A binder for the sulfur carrier protein ThiS has to fit a chemically mixed surface, where a short helix, strands and loops place hydrophobic side chains beside charges, histidines and exposed backbone. Oily patches need covering, yet any polar group buried along with them needs a partner. Here a nanobody is edited against that surface. All structures are computed rather than measured, as are the effects on binding, which reflect how a model rates the interface.

The target sequence: MNHALPPDPPRATVTLGGEPHPLLPGDTLAALLQRLGHAPEAVATAVNGAFVARALRDSHVLRDGDQVHCFKPIVGG

The starting nanobody: QVQLQESGGGLVQSGGSLRLSCAASRNLSDISYMGWYRQAPGNQRELVASINSLGRTNYVDSVKGRFTISRDIAENTVYLQMNSLNPEDTAVYYCKGLVWEGDQEVFYWGKGTQVTVSS

Predicted structure:
Amino acid sequence: MNHALPPDPPRATVTLGGEPHPLLPGDTLAALLQRLGHAPEAVATAVNGAFVARALRDSHVLRDGDQVHCFKPIVGG
Amino acid sequence: QVQLQESGGGLVQSGGSLRLSCAASRNLSDISYMGWYRQAPGNQRELVASINSLGRTNYVDSVKGRFTISRDIAENTVYLQMNSLNPEDTAVYYCKGLVWEGDQEVFYWGKGTQVTVSS
Repeated sequence: MNHALPPDPPRATVTLGGEPHPLLPGDTLAALLQRLGHAPEAVATAVNGAFVARALRDSHVLRDGDQVHCFKPIVGG
Repeated sequence: QVQLQESGGGLVQSGGSLRLSCAASRNLSDISYMGWYRQAPGNQRELVASINSLGRTNYVDSVKGRFTISRDIAENTVYLQMNSLNPEDTAVYYCKGLVWEGDQEVFYWGKGTQVTVSS
């Protein structure tokens, strides 16, 4: 039995919440958070293990395979 | 852990309607983002509709105007009203929720419900 042809390449994804989550072309971290319904001040974020400050999210373009974590803000953070 | 349980699937004739429910074992206030996905035979699982904690909805083009996602916070349930169904809508439908687990968010899937639309 021939192996089925691979499907069309999947859309770019990040890992979010332990699962692949689709990106839109040119997604920034800020755009993703807005789509998830997160107010900017309601979450802290890391990409690939590195904290991304709120002010930098608009310029942080997400790439296929990035690992995004959303955390509750810590007191004093 | 959080459990998501879909119901409301079944067999329906083309042009018909179904309402899917996704009941959560935890308050919907802990669920930041909820999506309905579907997987037809031979295809990858794909997003159909989503609703976030602010009530903003998104739909793929193929279902706009026919499907409506909504939520009832008091009942801990998210709904997908599917109208004007056609055979191309035949799939297993899954709900997926982004849930706060302590201080991090984690996605959970439901087990799926079959929707079959006959011509």

Residues are numbered sequentially along each chain, without an antibody numbering scheme. Each candidate is made from the parent, the best design so far, and compared with it.

The first candidate carries Q104→F in CDR3, and the modelled interface is essentially unchanged. Glutamine lies against the target's F71, and phenylalanine does the same. Pairing two aromatic rings can be favorable, but here it adds no new partner, and the parent keeps Q104.

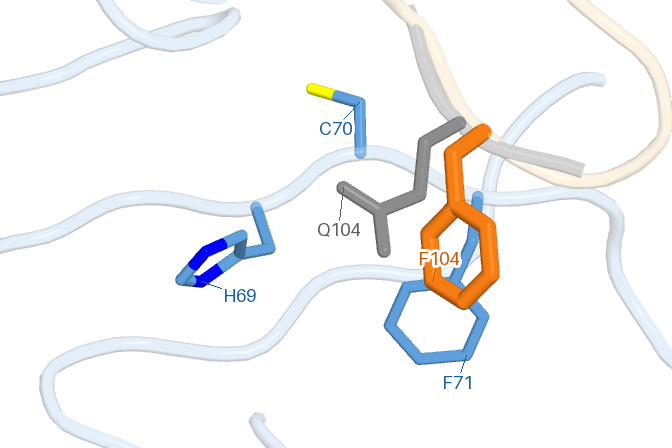
Q104→F near target H69, C70 and F71, with the old side chain gray, the new one orange and target residues blue. Each close-up shows one of several predicted models, with close polar atoms joined by dashes; the text goes by what most predictions agree on, which may be fewer bonds.

With G102→S + Q104→P, computed binding goes down. In the parent, G102 only grazes target K72 while Q104 meets F71; the candidate cannot be placed with confidence. Proline restricts the backbone and removes its NH, which could distort CDR3, although this pair alone cannot show which edit is responsible.

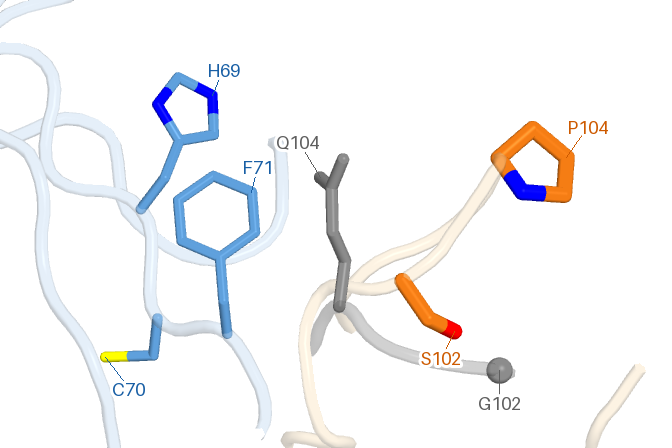
G102→S + Q104→P, overlaid on the parent's pose, near target H69, C70 and F71.

G102→S + F107→W comes out level with the parent. Serine still just brushes target K72, so proline is the likelier cause of the previous loss. F107 covers target L16, G17 and E19 and shares a backbone hydrogen bond with G17. Tryptophan keeps that coverage and reaches H21, but bonds to the L16 backbone instead.

Elsewhere, binder K96 trades packing for a salt bridge with target E19, N52 bonds to the target's Q34 backbone, and E105 settles against target H38. Meanwhile, binder L54 leaves target G37 and D103 loses its backbone bond to target K72. Gains and losses appear to cancel, and neither edit is kept.

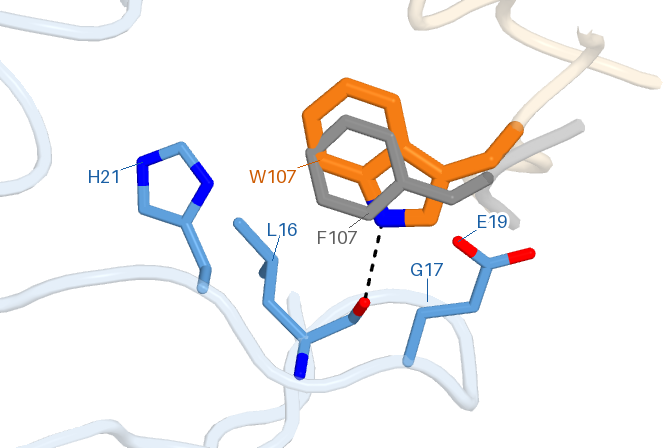
F107→W among target L16, G17, E19 and H21.

Next is L98→V in CDR3, and the modelled interface deteriorates. Leucine rests on L36 of the target helix, whereas the valine design has no reliable pose. Valine is also hydrophobic, but it is shorter and branches next to the backbone, so it may fill the space poorly or alter how the base of the loop sits.

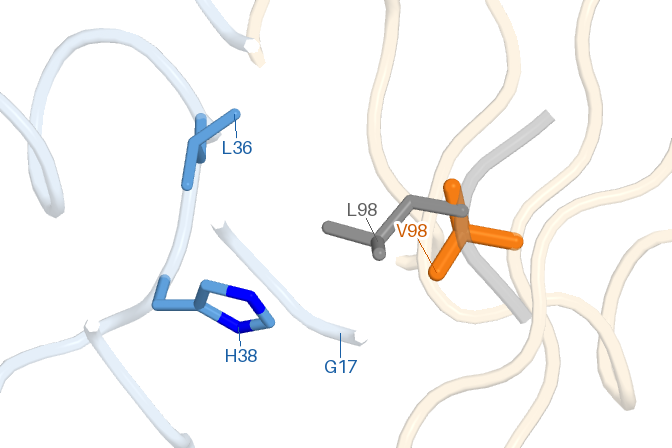
L98→V near target G17, L36 and H38.

D103→A makes no appreciable difference to the score. This CDR3 residue bonds to target K72 backbone to backbone, which alanine does equally well, and binder W100 picks up a contact with target H38. The negative charge seems dispensable despite the nearby lysine. The parent stands.

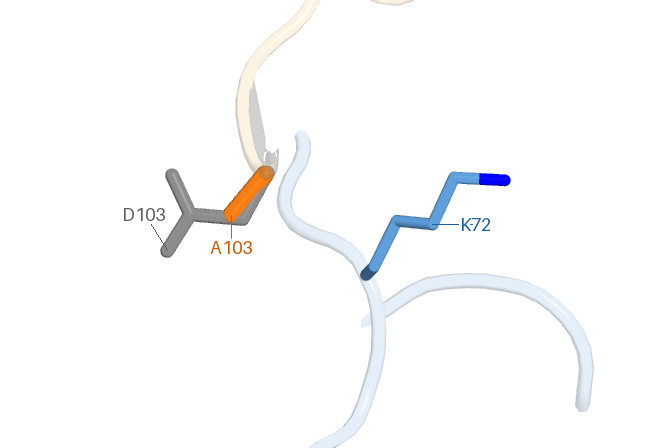
D103→A beside target K72.

In CDR2, N52→V is inferior by the score. Asparagine hydrogen-bonds to the backbone of target R35 and fits against L36 and G37, where the helix ends. Valine has no side-chain donor to offer the carbonyls typically exposed at such a site, which may be why the model finds no dependable pose.

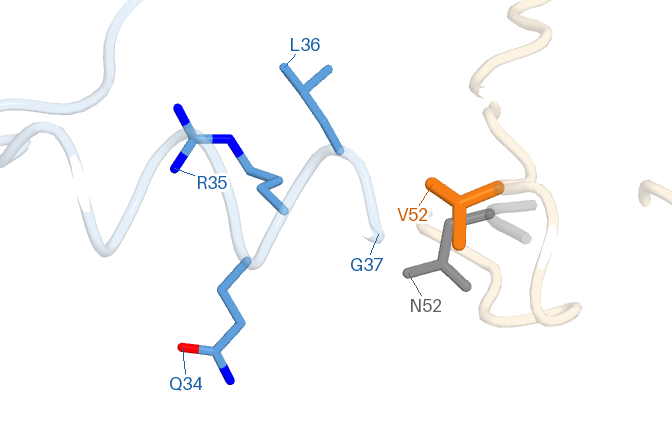
N52→V beside target Q34, R35, L36 and G37.

Computed binding also falls with L98→T. Leucine's contact with target L36 gives way to an uncertain placement of the binder. Threonine has roughly valine's shape with a hydroxyl added in place of a methyl, so the two results together suggest that short, beta-branched side chains suit this position badly, whether polar or not.

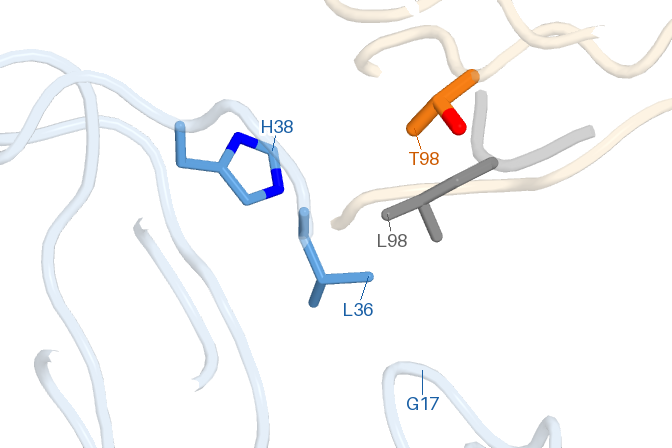
L98→T near target G17, L36 and H38.

The candidate with E105→M has a poorer modelled interface. In CDR3, glutamate hydrogen-bonds to target H38, lies against C70 and pairs with the C70 backbone. Methionine offers similar length without the carboxylate, and no pose is trustworthy, so the polar tip facing the histidine probably matters.

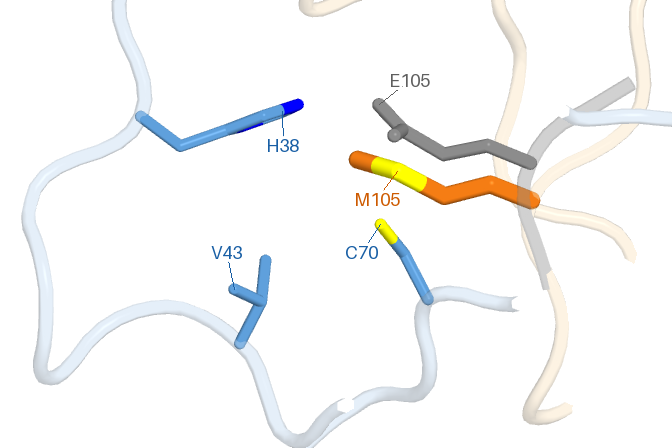
E105→M near target H38, V43 and C70.

N52→S lowers computed binding. The parent's bond to the target R35 backbone and its fit against L36 and G37 have no confident counterpart in this candidate. Serine can donate a hydrogen bond, but it is shorter than asparagine, suggesting that the donor also needs the right reach.

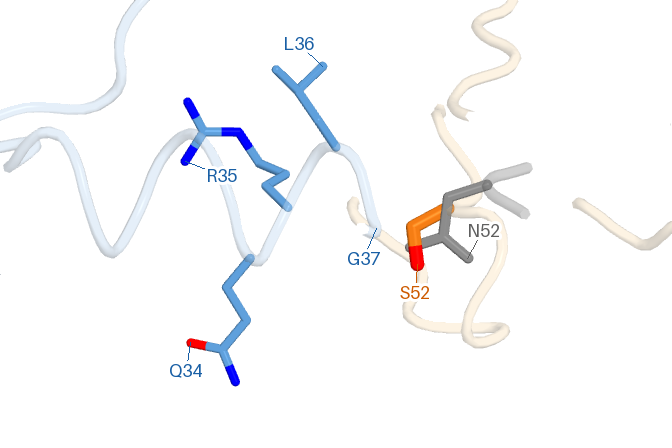
N52→S beside target Q34, R35, L36 and G37.

With S53→A, the modelled interface improves. Serine hydrogen-bonds to the backbone of target G37. Alanine instead nestles against G37 and forms a backbone-to-backbone bond with L36. Glycine leaves room for a close approach, and a methyl group may let CDR2 settle more snugly there. A hydrogen bond can evidently be worth trading, and this candidate becomes the parent.

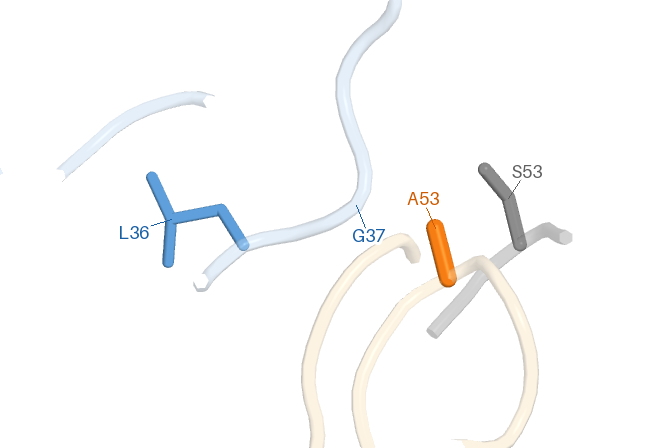
S53→A beside target L36 and G37.

E101→D + G102→N, in CDR3, is superior by the score. Neither acid at 101 has a lasting contact with the target, and asparagine at 102 only skims target K72, as glycine does. The contacts do not explain the gain. Aspartate and asparagine are common in tight turns and might favor a useful loop shape, but neither can be credited alone. Both pass into the new parent.

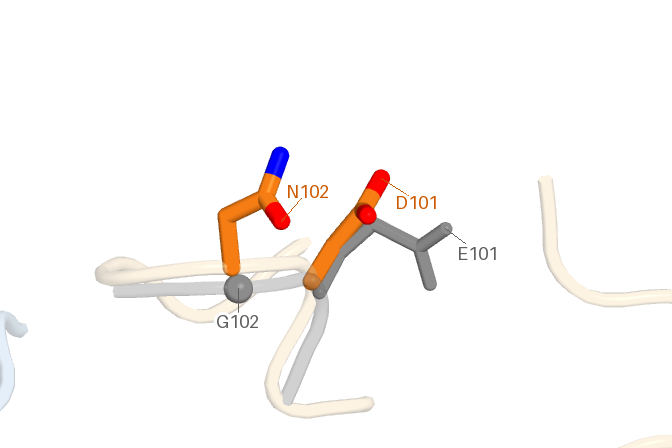
E101→D + G102→N, with no target residue close enough to be drawn.

Y33→D in CDR1 sends computed binding sharply down. The tyrosine ring spans target H21 and L36, while the aspartate design has no credible placement. A small charged group cannot cover the same area and is costly to strip of water beside a leucine, which plausibly accounts for the loss.

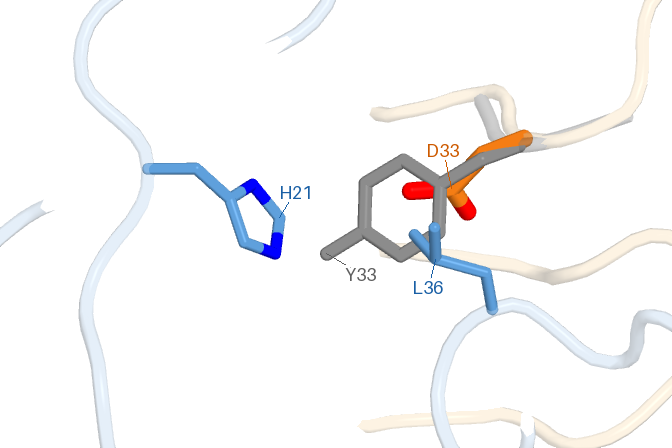
Y33→D, overlaid on the parent's pose, near target H21 and L36.

Under E105→K + F107→M, the modelled interface deteriorates severely. In this parent, E105 engages target H38 and C70, and F107 covers target L16, G17 and E19; the candidate's pose is unresolved. One edit reverses a charge and the other exchanges a flat ring for a flexible chain. The earlier E105→M result makes lysine a suspect, but the two effects cannot be separated.

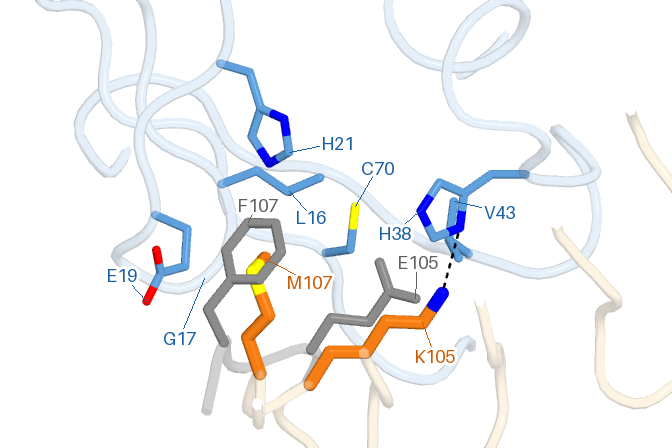
E105→K + F107→M near target L16, G17, E19, H21, H38, V43 and C70.

N52→D is far inferior by the score. Aspartate touches target R35 but loses asparagine's bond to that backbone and its contacts with L36 and G37. Binder A53 also loses its hold on those two residues. The side chains are nearly identical in shape, but a carboxylate cannot donate a hydrogen bond and would repel backbone carbonyls. The nearby arginine apparently cannot compensate.

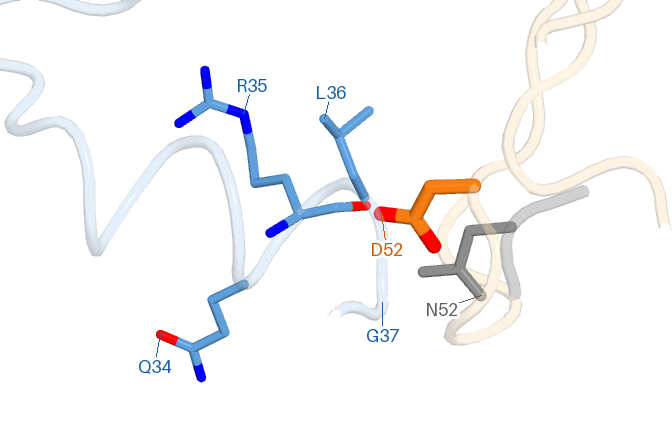
N52→D beside target Q34, R35, L36 and G37.

For L98→P + F107→V, computed binding drops steeply. The parent has L98 on target L36 and F107 across target L16, G17 and E19, but the model cannot settle on a pose for the candidate. Proline may disrupt the base of CDR3, and valine offers much less surface than a ring. Either or both could be responsible.

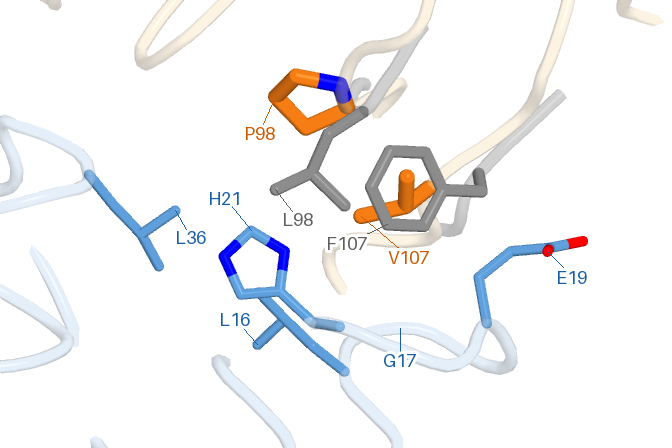
L98→P + F107→V near target L16, G17, E19, H21 and L36.

M34→A in the binder's CDR1 raises computed binding. Neither methionine nor alanine makes steady contact with the target, and binder L98 actually loses its contact with target L36, so the contacts leave the gain unexplained. This position usually points into the nanobody core, where a smaller residue might shift the loops. The result also suggests that leucine's value at 98 goes beyond touching L36. This candidate takes over as the parent.

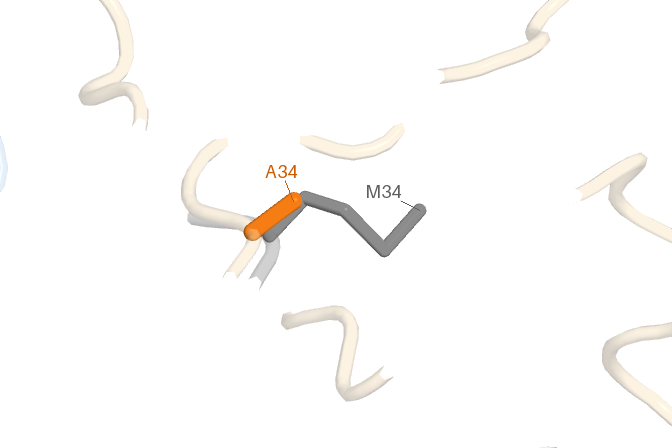
M34→A, with no target residue near enough to be drawn.

With N52→L, the modelled interface is much worse. Asparagine's contacts with target R35, L36 and G37 give way to an unreliable pose. Leucine has comparable size and branching but no polar tip. Taken with valine, serine and aspartate, it points to a need for a neutral hydrogen-bond donor of asparagine's length.

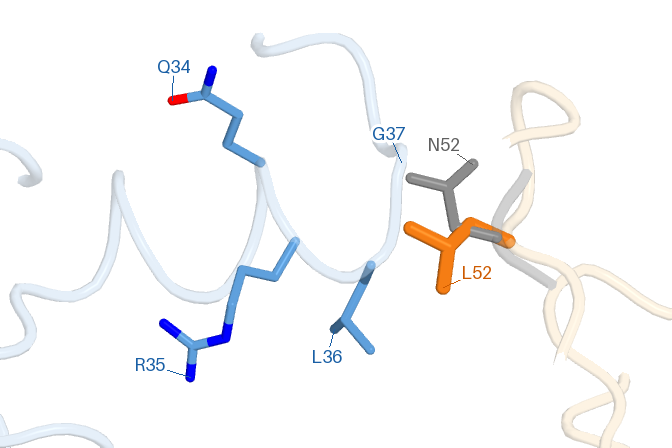
N52→L beside target Q34, R35, L36 and G37.

W100→P in CDR3 causes a large fall in computed binding. Tryptophan lies across target V43, C70, F71 and K72, while proline keeps no steady contact at all. Losing the broad indole probably uncovers this largely hydrophobic patch, and proline may also bend the loop unfavorably.

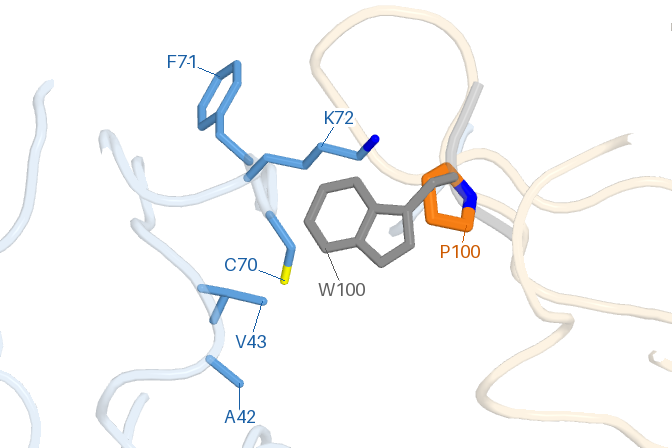
W100→P near target A42, V43, C70, F71 and K72.

D103→E leaves the modelled interface about where it is. Glutamate preserves the backbone bond to target K72, just as alanine does, again suggesting that the main chain does the work here. The parent retains D103.

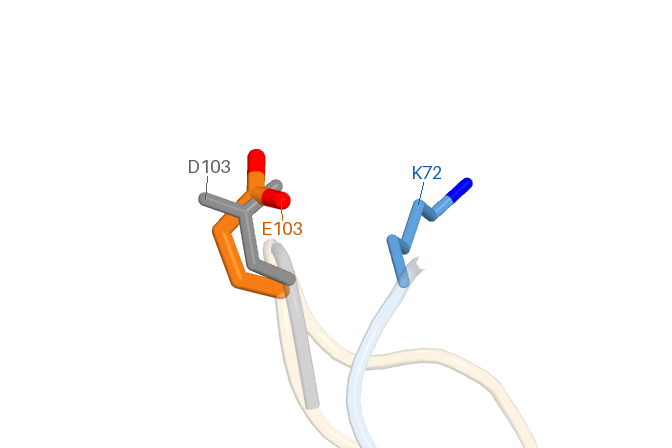
D103→E beside target K72.

The best design overall carries M34→A + S53→A + E101→D + G102→N. It is far superior to the start by the score, and its predicted interface is confident.

Its sequence: QVQLQESGGGLVQSGGSLRLSCAASRNLSDISYAGWYRQAPGNQRELVASINALGRTNYVDSVKGRFTISRDIAENTVYLQMNSLNPEDTAVYYCKGLVWDNDQEVFYWGKGTQVTVSS

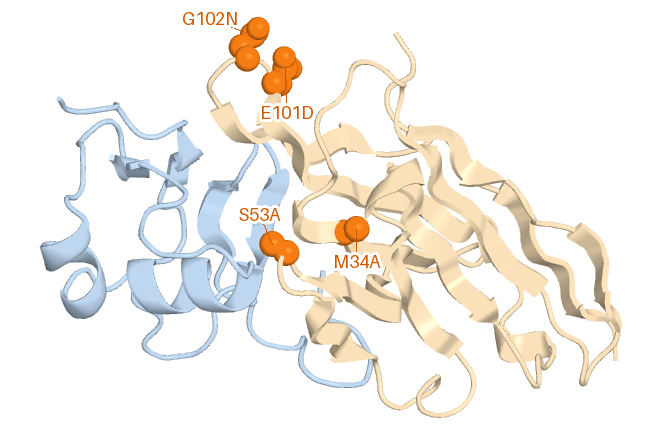
The whole final complex, with the target pale blue, the binder pale orange and side chains that differ from the start shown as orange spheres.

Against ThiS, the predictions favor broad aromatic side chains held in place by well-matched hydrogen bonds. Binder Y33 covers target H21 and L36, and W100 covers target V43 and C70 through K72. F107 lies over target L16, G17 and E19, where tryptophan also appears acceptable. Binder K96 and the framework residue W109 add contacts around target E19 and P20.

At the end of the target helix, the model prefers the neutral amide of binder N52 and a small alanine at 53, with L54 alongside. Facing target H38 and C70, it prefers glutamate at 105. Binder position 103 contributes through its backbone and tolerates alanine or glutamate, while 104 accepts glutamine or phenylalanine. Alanine at 34 and the D101/N102 pair are favored despite making little or no contact, so residues just off the interface deserve attention too.

The predictions argue against replacing N52 with a shorter, hydrophobic or acidic residue, putting short beta-branched side chains at 98, removing the carboxylate at 105, or giving up the rings at 33 and 100. Every candidate with a new proline in CDR3 also has lower computed binding, although only W100→P tests one in isolation.